# Nanobody design against a winged helix-turn-helix protein

The target is a winged helix-turn-helix domain-containing protein from Methanobrevibacter.

Target sequence: MLFDIPLCTIIEDEEISDEELEKLLDELEDLTDEKQDMEIISLLSRSKKRLEVLESLKNENKIPSVISKDINDSSHHISKYLKTLKESGLVVCLNENDKRYRYYSITPKGTKYLNIVKNKK

Starting nanobody, numbered sequentially along the chain: EVQLLESGGGLVQPGGSLRLSCAASGRIDDADALAWFRQAPGKERELVSEINRLGFTVYADSVKGRFTISRDNSKNTLYLQMNSLKPEDTAVYYCNALYEGPEGPEHYWGQGTLVTVSS

Here is the predicted structure of the unmutated complex.
């Protein structure tokens, strides 16, 4: 006997306390973090050069031209690596409004994954 | 905003030399890097040499010791001195300027100049 059986009725019958909702949101966040971890570890494991860029930034903020000298690679390639690392949240540009110098810094997230990938070896 | 025009290409015998020039319409002393690329028929475009803002240079292994990149900011010009040319150096050579923009790297390309190394 179905009176009103939308999906909303199932949700409403499962009264969720504020504590239970917070637990579910925490679990969802944990699953999202695991997927992100796998994607970032894959990105870094497939690219020795991106690892070298992160390592170059580990203790010092740098402009791309200095990174180029550190890892002996062209600024053309370095800019490509920095773009993908920035899109993944592993580095940030400290002065995006300055047209002459773009200093980059490794983020805490970047340091985390750098250590994870380095320790696998 | 930056326009690049290559010149100095041509036909040369193996062992010969050529000097490529790249004249720019805008300031290149603000560029983060200036470079020469080349593309041979049926191949991907490849980096030949780069000089960056700090004066650091990079060369492809295949041209190291034979080619020299340089720039003259007063003439707003990038150069590639090519010595001991080989048939494998035959390609269209492109000038490139890289600027780090607020939304990422911006590349400016010339139209290319043909270098043919042949008997």
């Amino acid at each position: 006997m179905l009176f009103d059986i939308p999906l909303c009725t199932i949700i409403e019958d499962e009264e969720i306390s504020d504590e239970e909702l917070e637990k579910l949101l925490d679990e969802l966040e944990d699953l999202t973090d695991e997927k992100q971890d796998m994607e970032i570890i894959s990105l870094l494991s497939r690219s020795k050069k991106r690892l070298e860029v992160l390592e170059s930034l580990k203790n010092e903020n740098k402009i791309p031209s200095v990174i180029s000298k550190d890892i002996n690679d062209s600024s053309h390639h370095i800019s490509k690596y920095l773009k993908t690392l920035k899109e993944s949240g592993l580095v940030v540009c400290l002065n995006e409004n300055d047209k002459r110098y773009r200093y980059y810094s490794i983020t805490p997230k970047g340091t985390k994954y750098l250590n994870i990938v380095k320790n696998k070896k | 905003e930056v326009q690049l025009l290559e010149s100095g290409g041509g036909l040369v015998q193996p062992g010969g030399s050529l000097r490529l020039s790249c004249a720019a319409s805008g300031r290149i002393d603000d560029a983060d890097a200036l470079a020469w690329f080349r593309q041979a028929p049926g191949k991907e475009r490849e980096l030949v040499s780069e000089i960056n803002r700090l004066g650091f240079t990079v060369y492809a292994d295949s041209v190291k010791g034979r080619f020299t990149i340089s720039r003259d900011n007063s003439k707003n010009t990038l150069y590639l001195q090519m010595n001991s040319l080989k048939p494998e150096d035959t390609a269209v050579y492109y000038c490139n300027a890289l600027y780090e923009g607020p939304e990422g790297p911006e590349h400016y390309w010339g139209q290319g100049t043909l270098v043919t190394v042949s008997s």

All structures and binding effects here are computed predictions, not measurements, and they may be mistaken.

## Around the target's K69, S79 and H76

We begin with F56E in the binder's CDR2, where phenylalanine rests against the target's S68 and K69. Predicted target engagement is reduced, and the mutant has no reliable docked position. Glutamate might have paired with the lysine, but this spot probably prefers an uncharged surface along the lysine's hydrocarbon stem.

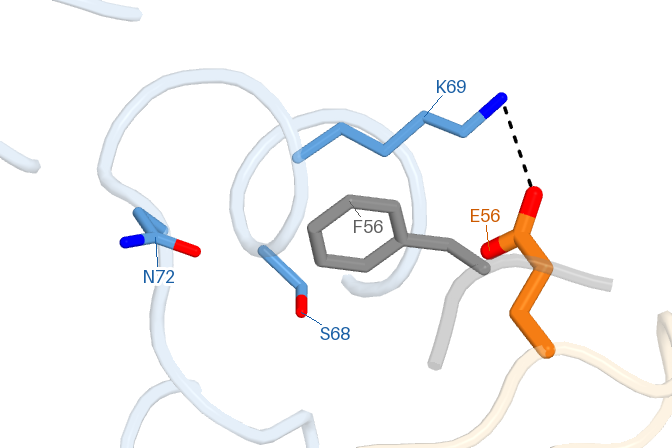
F56E beside the target's S68, K69 and N72, with the old side chain gray, the new one orange and target residues blue. Throughout, dashed lines are the polar contacts of just the one model drawn; the text counts only contacts that most of the models share.

P105T replaces a CDR3 proline that touches the target's S79. The predicted effect on binding is negative, again without a dependable pose. Proline restricts the backbone, so threonine may leave the loop too loose.

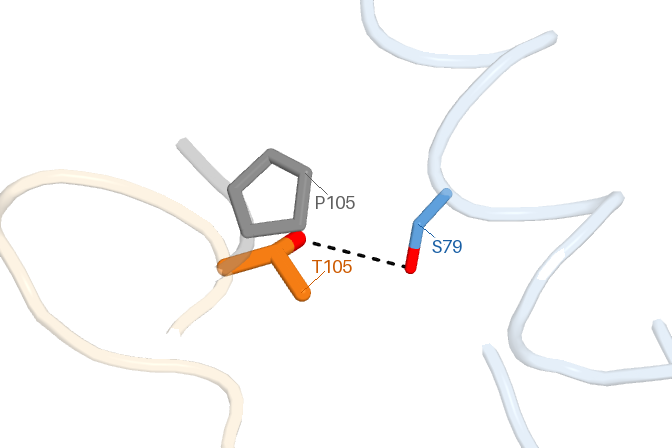
P105T with the target's S79.

Nearby in CDR3, H107D replaces a histidine lying against the target's H76. Our model suggests that this enhances recognition. The aspartate hydrogen-bonds to H76, and a short carboxylate is plausibly a better partner for that ring than another histidine. This mutant becomes the parent sequence, on which further changes are made.

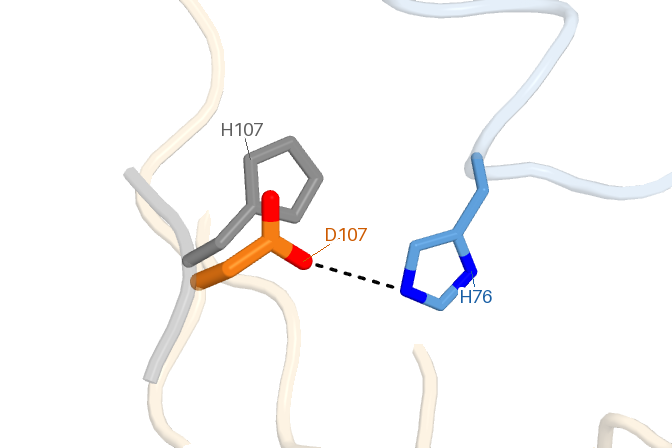
H107D with the target's H76.

## The CDR2 face

N52D alters a binder asparagine that touches the target's S65 and hydrogen-bonds to its backbone. Computed engagement falls below that of the parent sequence. Aspartate still bonds to S65, and the binder's P105 reaches target K83, but contacts with target V66, N72 and Y104 disappear. The cost may lie in how the surrounding loops settle.

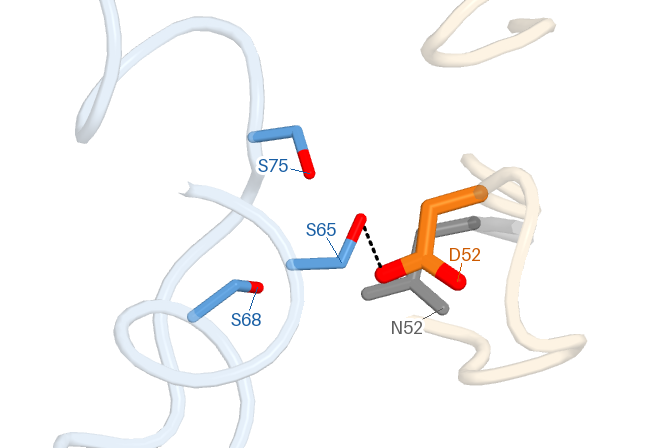
N52D with the target's S65, S68 and S75.

V58Y enlarges a binder valine that touches the target's S74. The expected effect on binding is positive. Tyrosine covers the target's D73 as well as S74, so its longer reach probably makes better use of this polar loop. Y58 joins the parent sequence.

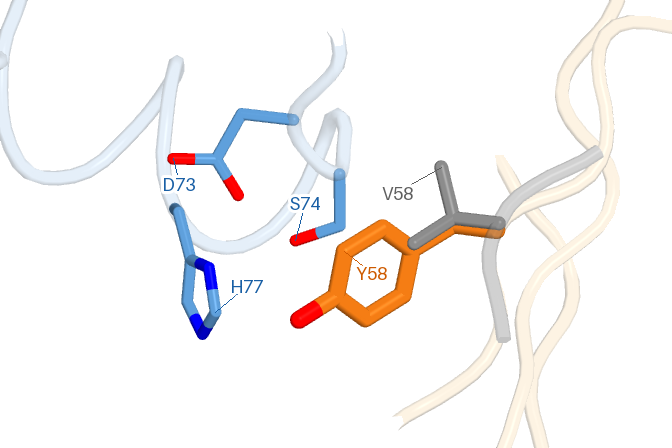
V58Y with the target's D73, S74 and H77.

With R53I, the binder gives up an arginine that hydrogen-bonds to the backbone of target R100 and leans on target Y101. Our model suggests that recognition is about the same. Isoleucine keeps only the Y101 contact, while the binder's L47 meets target H77. The hydrogen bond appears dispensable, but the parent sequence retains arginine.

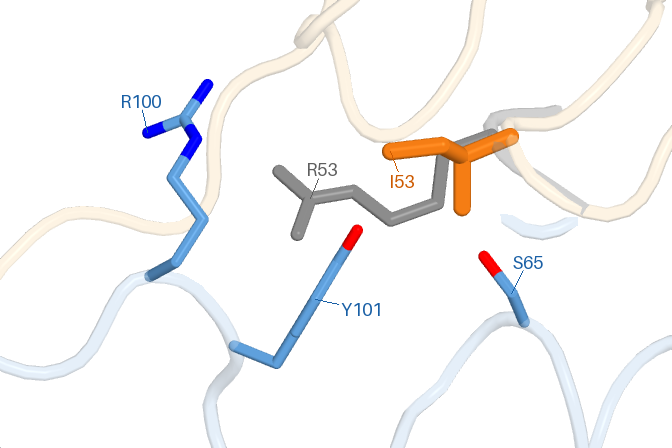
R53I with the target's S65, R100 and Y101.

N52L returns to the binder asparagine beside the target's S65. Predicted engagement is sharply reduced, and no convincing complex emerges. Leucine is bulkier and its side chain cannot hydrogen-bond, which likely suits these serine-rich surroundings poorly.

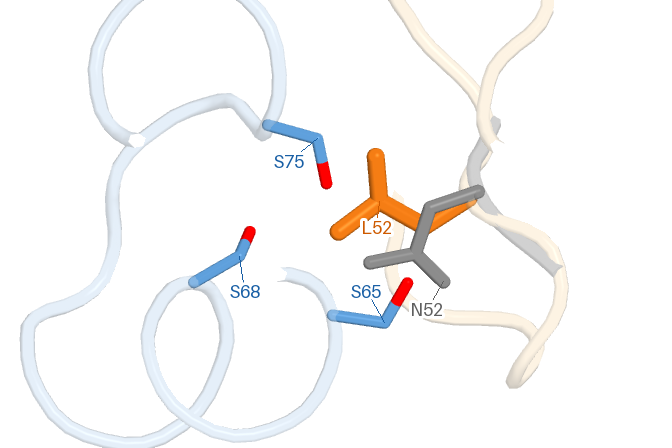
N52L overlaid on the parent's pose, with the target's S65, S68 and S75.

F56L replaces the binder ring that now touches the target's S68, K69 and N72. The computed effect on binding is neutral. Leucine reaches only K69. Elsewhere, binder N52 bonds to target S68 and binder L47 meets target H77, while binder L98 leaves target S75. Nonpolar contact with K69 seems sufficient, even without a ring. The parent sequence keeps F56.

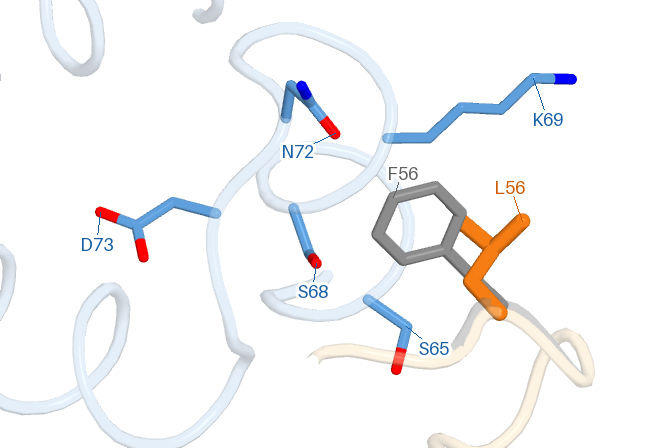
F56L with the target's S65, S68, K69, N72 and D73.

Now consider E50P. This binder glutamate sits against the target's S74 and S75, and hydrogen-bonds to both the backbone and side chains of S75 and H76. Our model suggests that the change severely hinders recognition, leaving no credible pose. Proline cannot supply those bonds and may also distort the binder's strand.

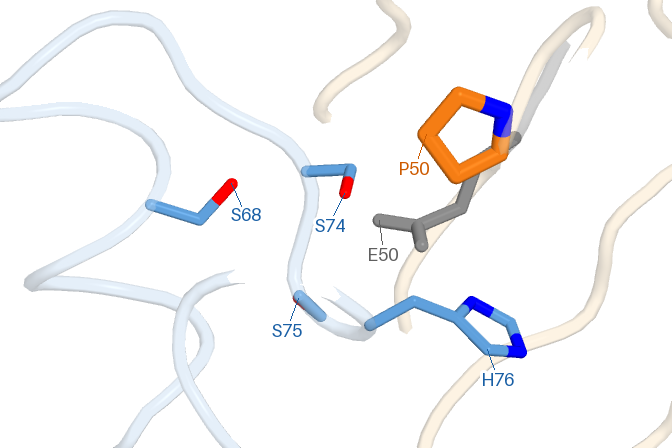
E50P overlaid on the parent's pose, with the target's S68, S74, S75 and H76.

## CDR3 and the neighboring loops

E100I replaces a CDR3 glutamate that touches the target's P64 and R102 and hydrogen-bonds to its S79. Predicted engagement improves. Isoleucine nestles against P64 and S79, its backbone bonds to R102, and the binder's P102 also meets that arginine. A hydrophobic side chain probably suits the target's proline better than a charged one. We carry I100 forward.

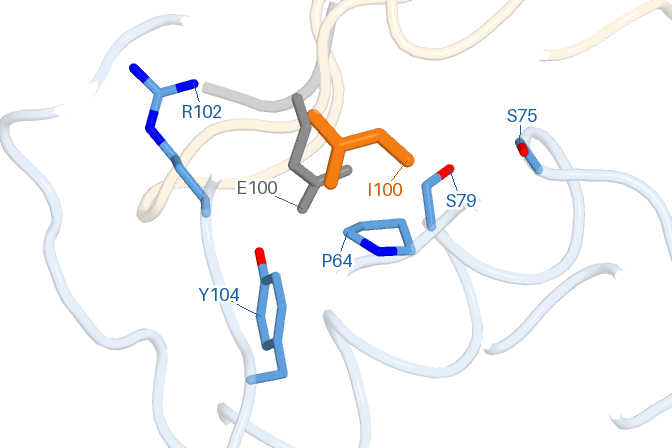
E100I with the target's P64, S75, S79, R102 and Y104.

D30Y/N96R/L98V/I100P combines a CDR1 change with three in CDR3. In the parent sequence, D30 touches target R100, N96 bonds to target H76, L98 lies against target S75 and H76, and I100 makes the contacts we just saw. The predicted effect on binding is strongly negative, and the mutant cannot be placed with confidence. Arginine might crowd H76, or proline might reshape CDR3, but we cannot single out a cause.

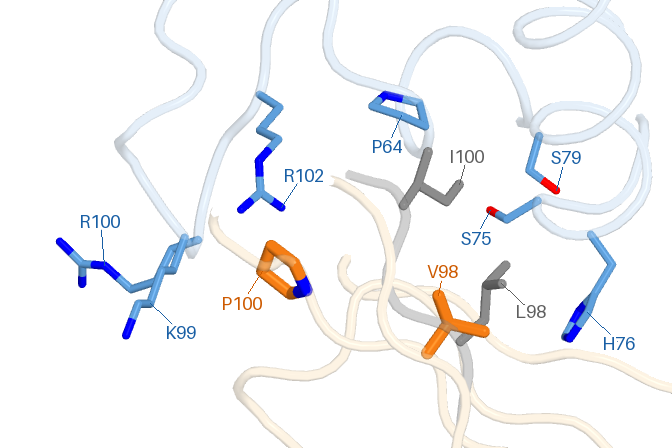
I100P and L98V overlaid on the parent's pose, with target residues including P64, S75, H76, S79 and R102.

A33T/F56Y/G101N/D107E also spans several loops. The binder's A33 grazes target S75, F56 covers target S68, K69 and N72, G101 bonds through its backbone to target Y104, and D107 bonds to target H76. Our model suggests that recognition suffers greatly, with no trustworthy pose. Losing glycine's flexibility or lengthening the acid could matter, though the changes are not separated here.

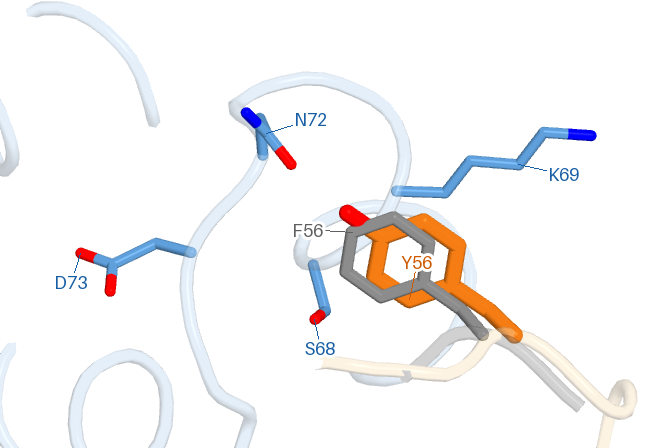
F56Y with the target's S68, K69, N72 and D73.

L98Y alters only the CDR3 leucine against the target's S75 and H76. Computed engagement is greatly reduced. Tyrosine keeps those contacts and adds target S79, but the binder's P105 loses S79, its P102 loses a backbone bond to target K86, and its D107 no longer bonds to H76. The larger ring probably displaces the rest of the loop.

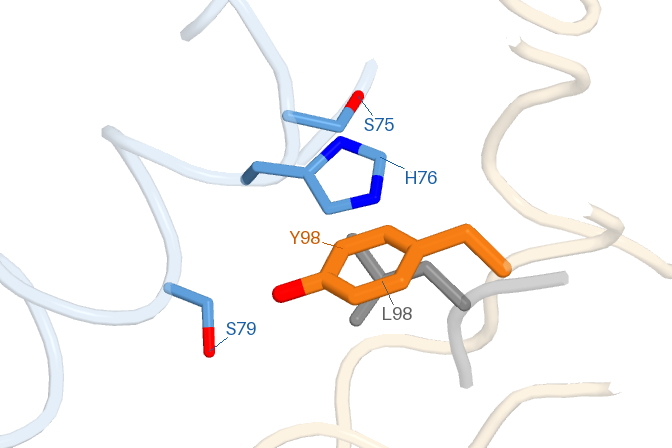
L98Y with the target's S75, H76 and S79.

N96H replaces the binder asparagine that hydrogen-bonds to the target's H76. The expected effect on binding is negative. Histidine only brushes H76, the binder's E50 loses a bond to it, and binder Y58 and P105 lose contact with target H77 and S79, respectively. This position seems to need a compact polar group.

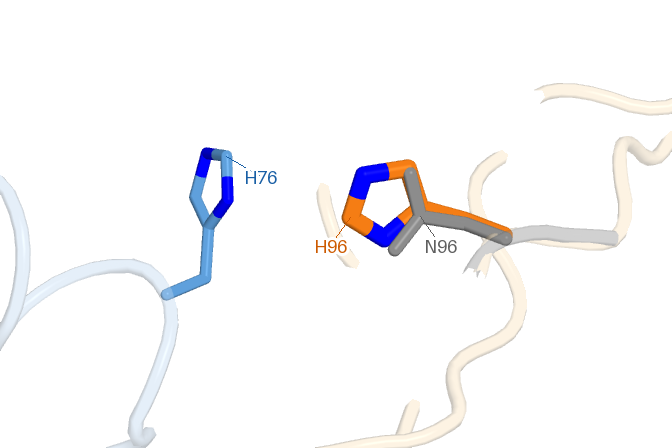
N96H with the target's H76.

## From the target's H76 to Y101

E50H revisits the binder glutamate that hydrogen-bonds to the target's S75 and H76. Our model suggests that recognition is badly impaired, and it finds no reliable arrangement. Histidine is polar, yet fares as proline did, which points to a need for the carboxylate itself. Its negative charge may suit the backbone NH groups exposed at the start of this target helix.

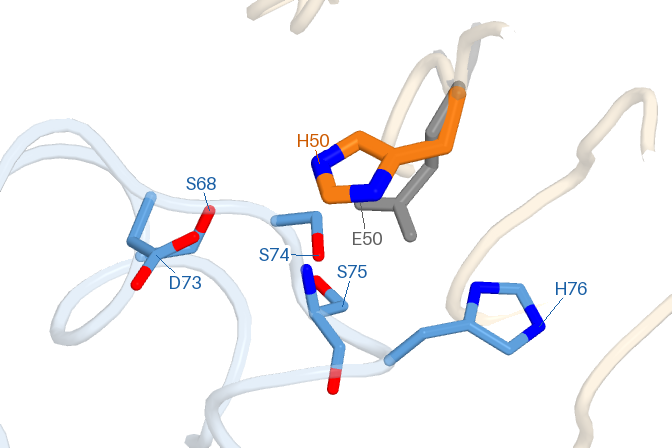
E50H overlaid on the parent's pose, with the target's S68, D73, S74, S75 and H76.

A31F/N52D/R53I/F56Y changes CDR1 and CDR2 together. The binder's A31 has no lasting target contact, N52 and R53 bond to the backbones of target S65 and R100, respectively, and F56 covers target S68, K69 and N72. Predicted engagement improves, and all four changes are kept.

Binder F31 still has no lasting contact, D52 touches and bonds to target S65, I53 leans on target Y101, and Y56 on target K69. The binder's Y99 gains a bond to target R102, while binder D30 leaves target R100, L54 leaves target V66, and E50 loses a bond to target S75. These contacts do not clearly explain the gain, and no single change can take credit. Notice that N52D alone was unfavorable and R53I neutral, so context apparently matters.

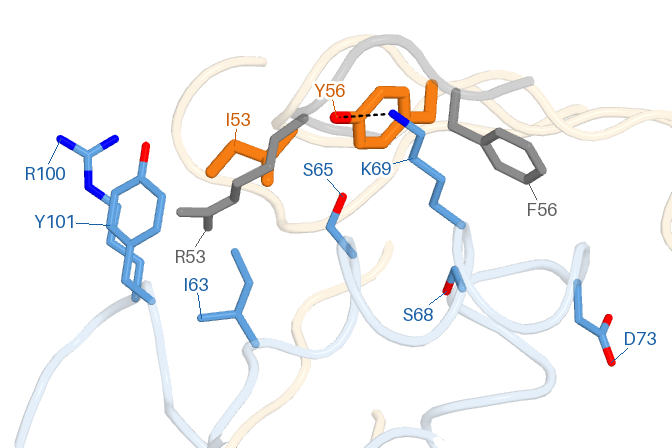
F56Y and R53I with target residues including S65, K69, R100 and Y101.

## The whole interface

That mutant is the best overall, carrying A31F/N52D/R53I/F56Y/V58Y/E100I/H107D. It is predicted to bind far better than the starting nanobody, although confidence in its interface is only moderate.

Final sequence: EVQLLESGGGLVQPGGSLRLSCAASGRIDDFDALAWFRQAPGKERELVSEIDILGYTYYADSVKGRFTISRDNSKNTLYLQMNSLKPEDTAVYYCNALYIGPEGPEDYWGQGTLVTVSS

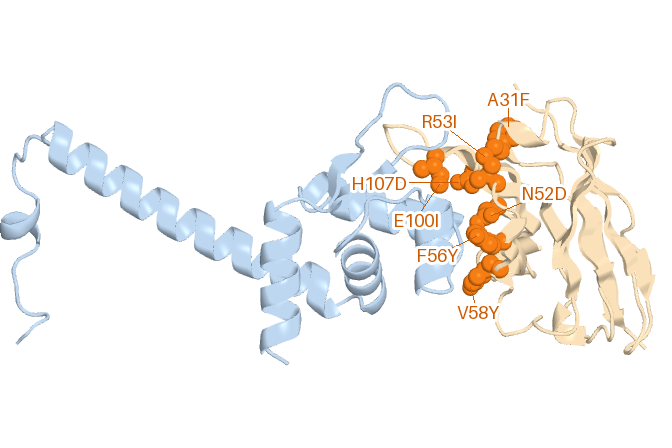
The final complex, with the target pale blue, the binder pale orange and side chains that differ from the start as orange spheres.

So what does this target want? The predictions favor a close fit around its S75 and H76. On the binder, that means glutamate at 50, a compact asparagine at 96 and aspartate at 107 for hydrogen bonds, with L98 and the framework's F37 alongside.

Around that center, they favor binder isoleucine at 100 against target P64, proline at 105 near target S79, and tyrosine at 58 over target D73 and S74. Binder position 56 accepts uncharged bulk against target K69, and 53 accepts arginine or isoleucine beside target Y101. Position 52 does best small and polar, with aspartate favored only alongside other changes.

The predictions argue against replacing the binder's E50, putting larger rings at 96 or 98, or introducing leucine at 52, glutamate at 56 or threonine at 105.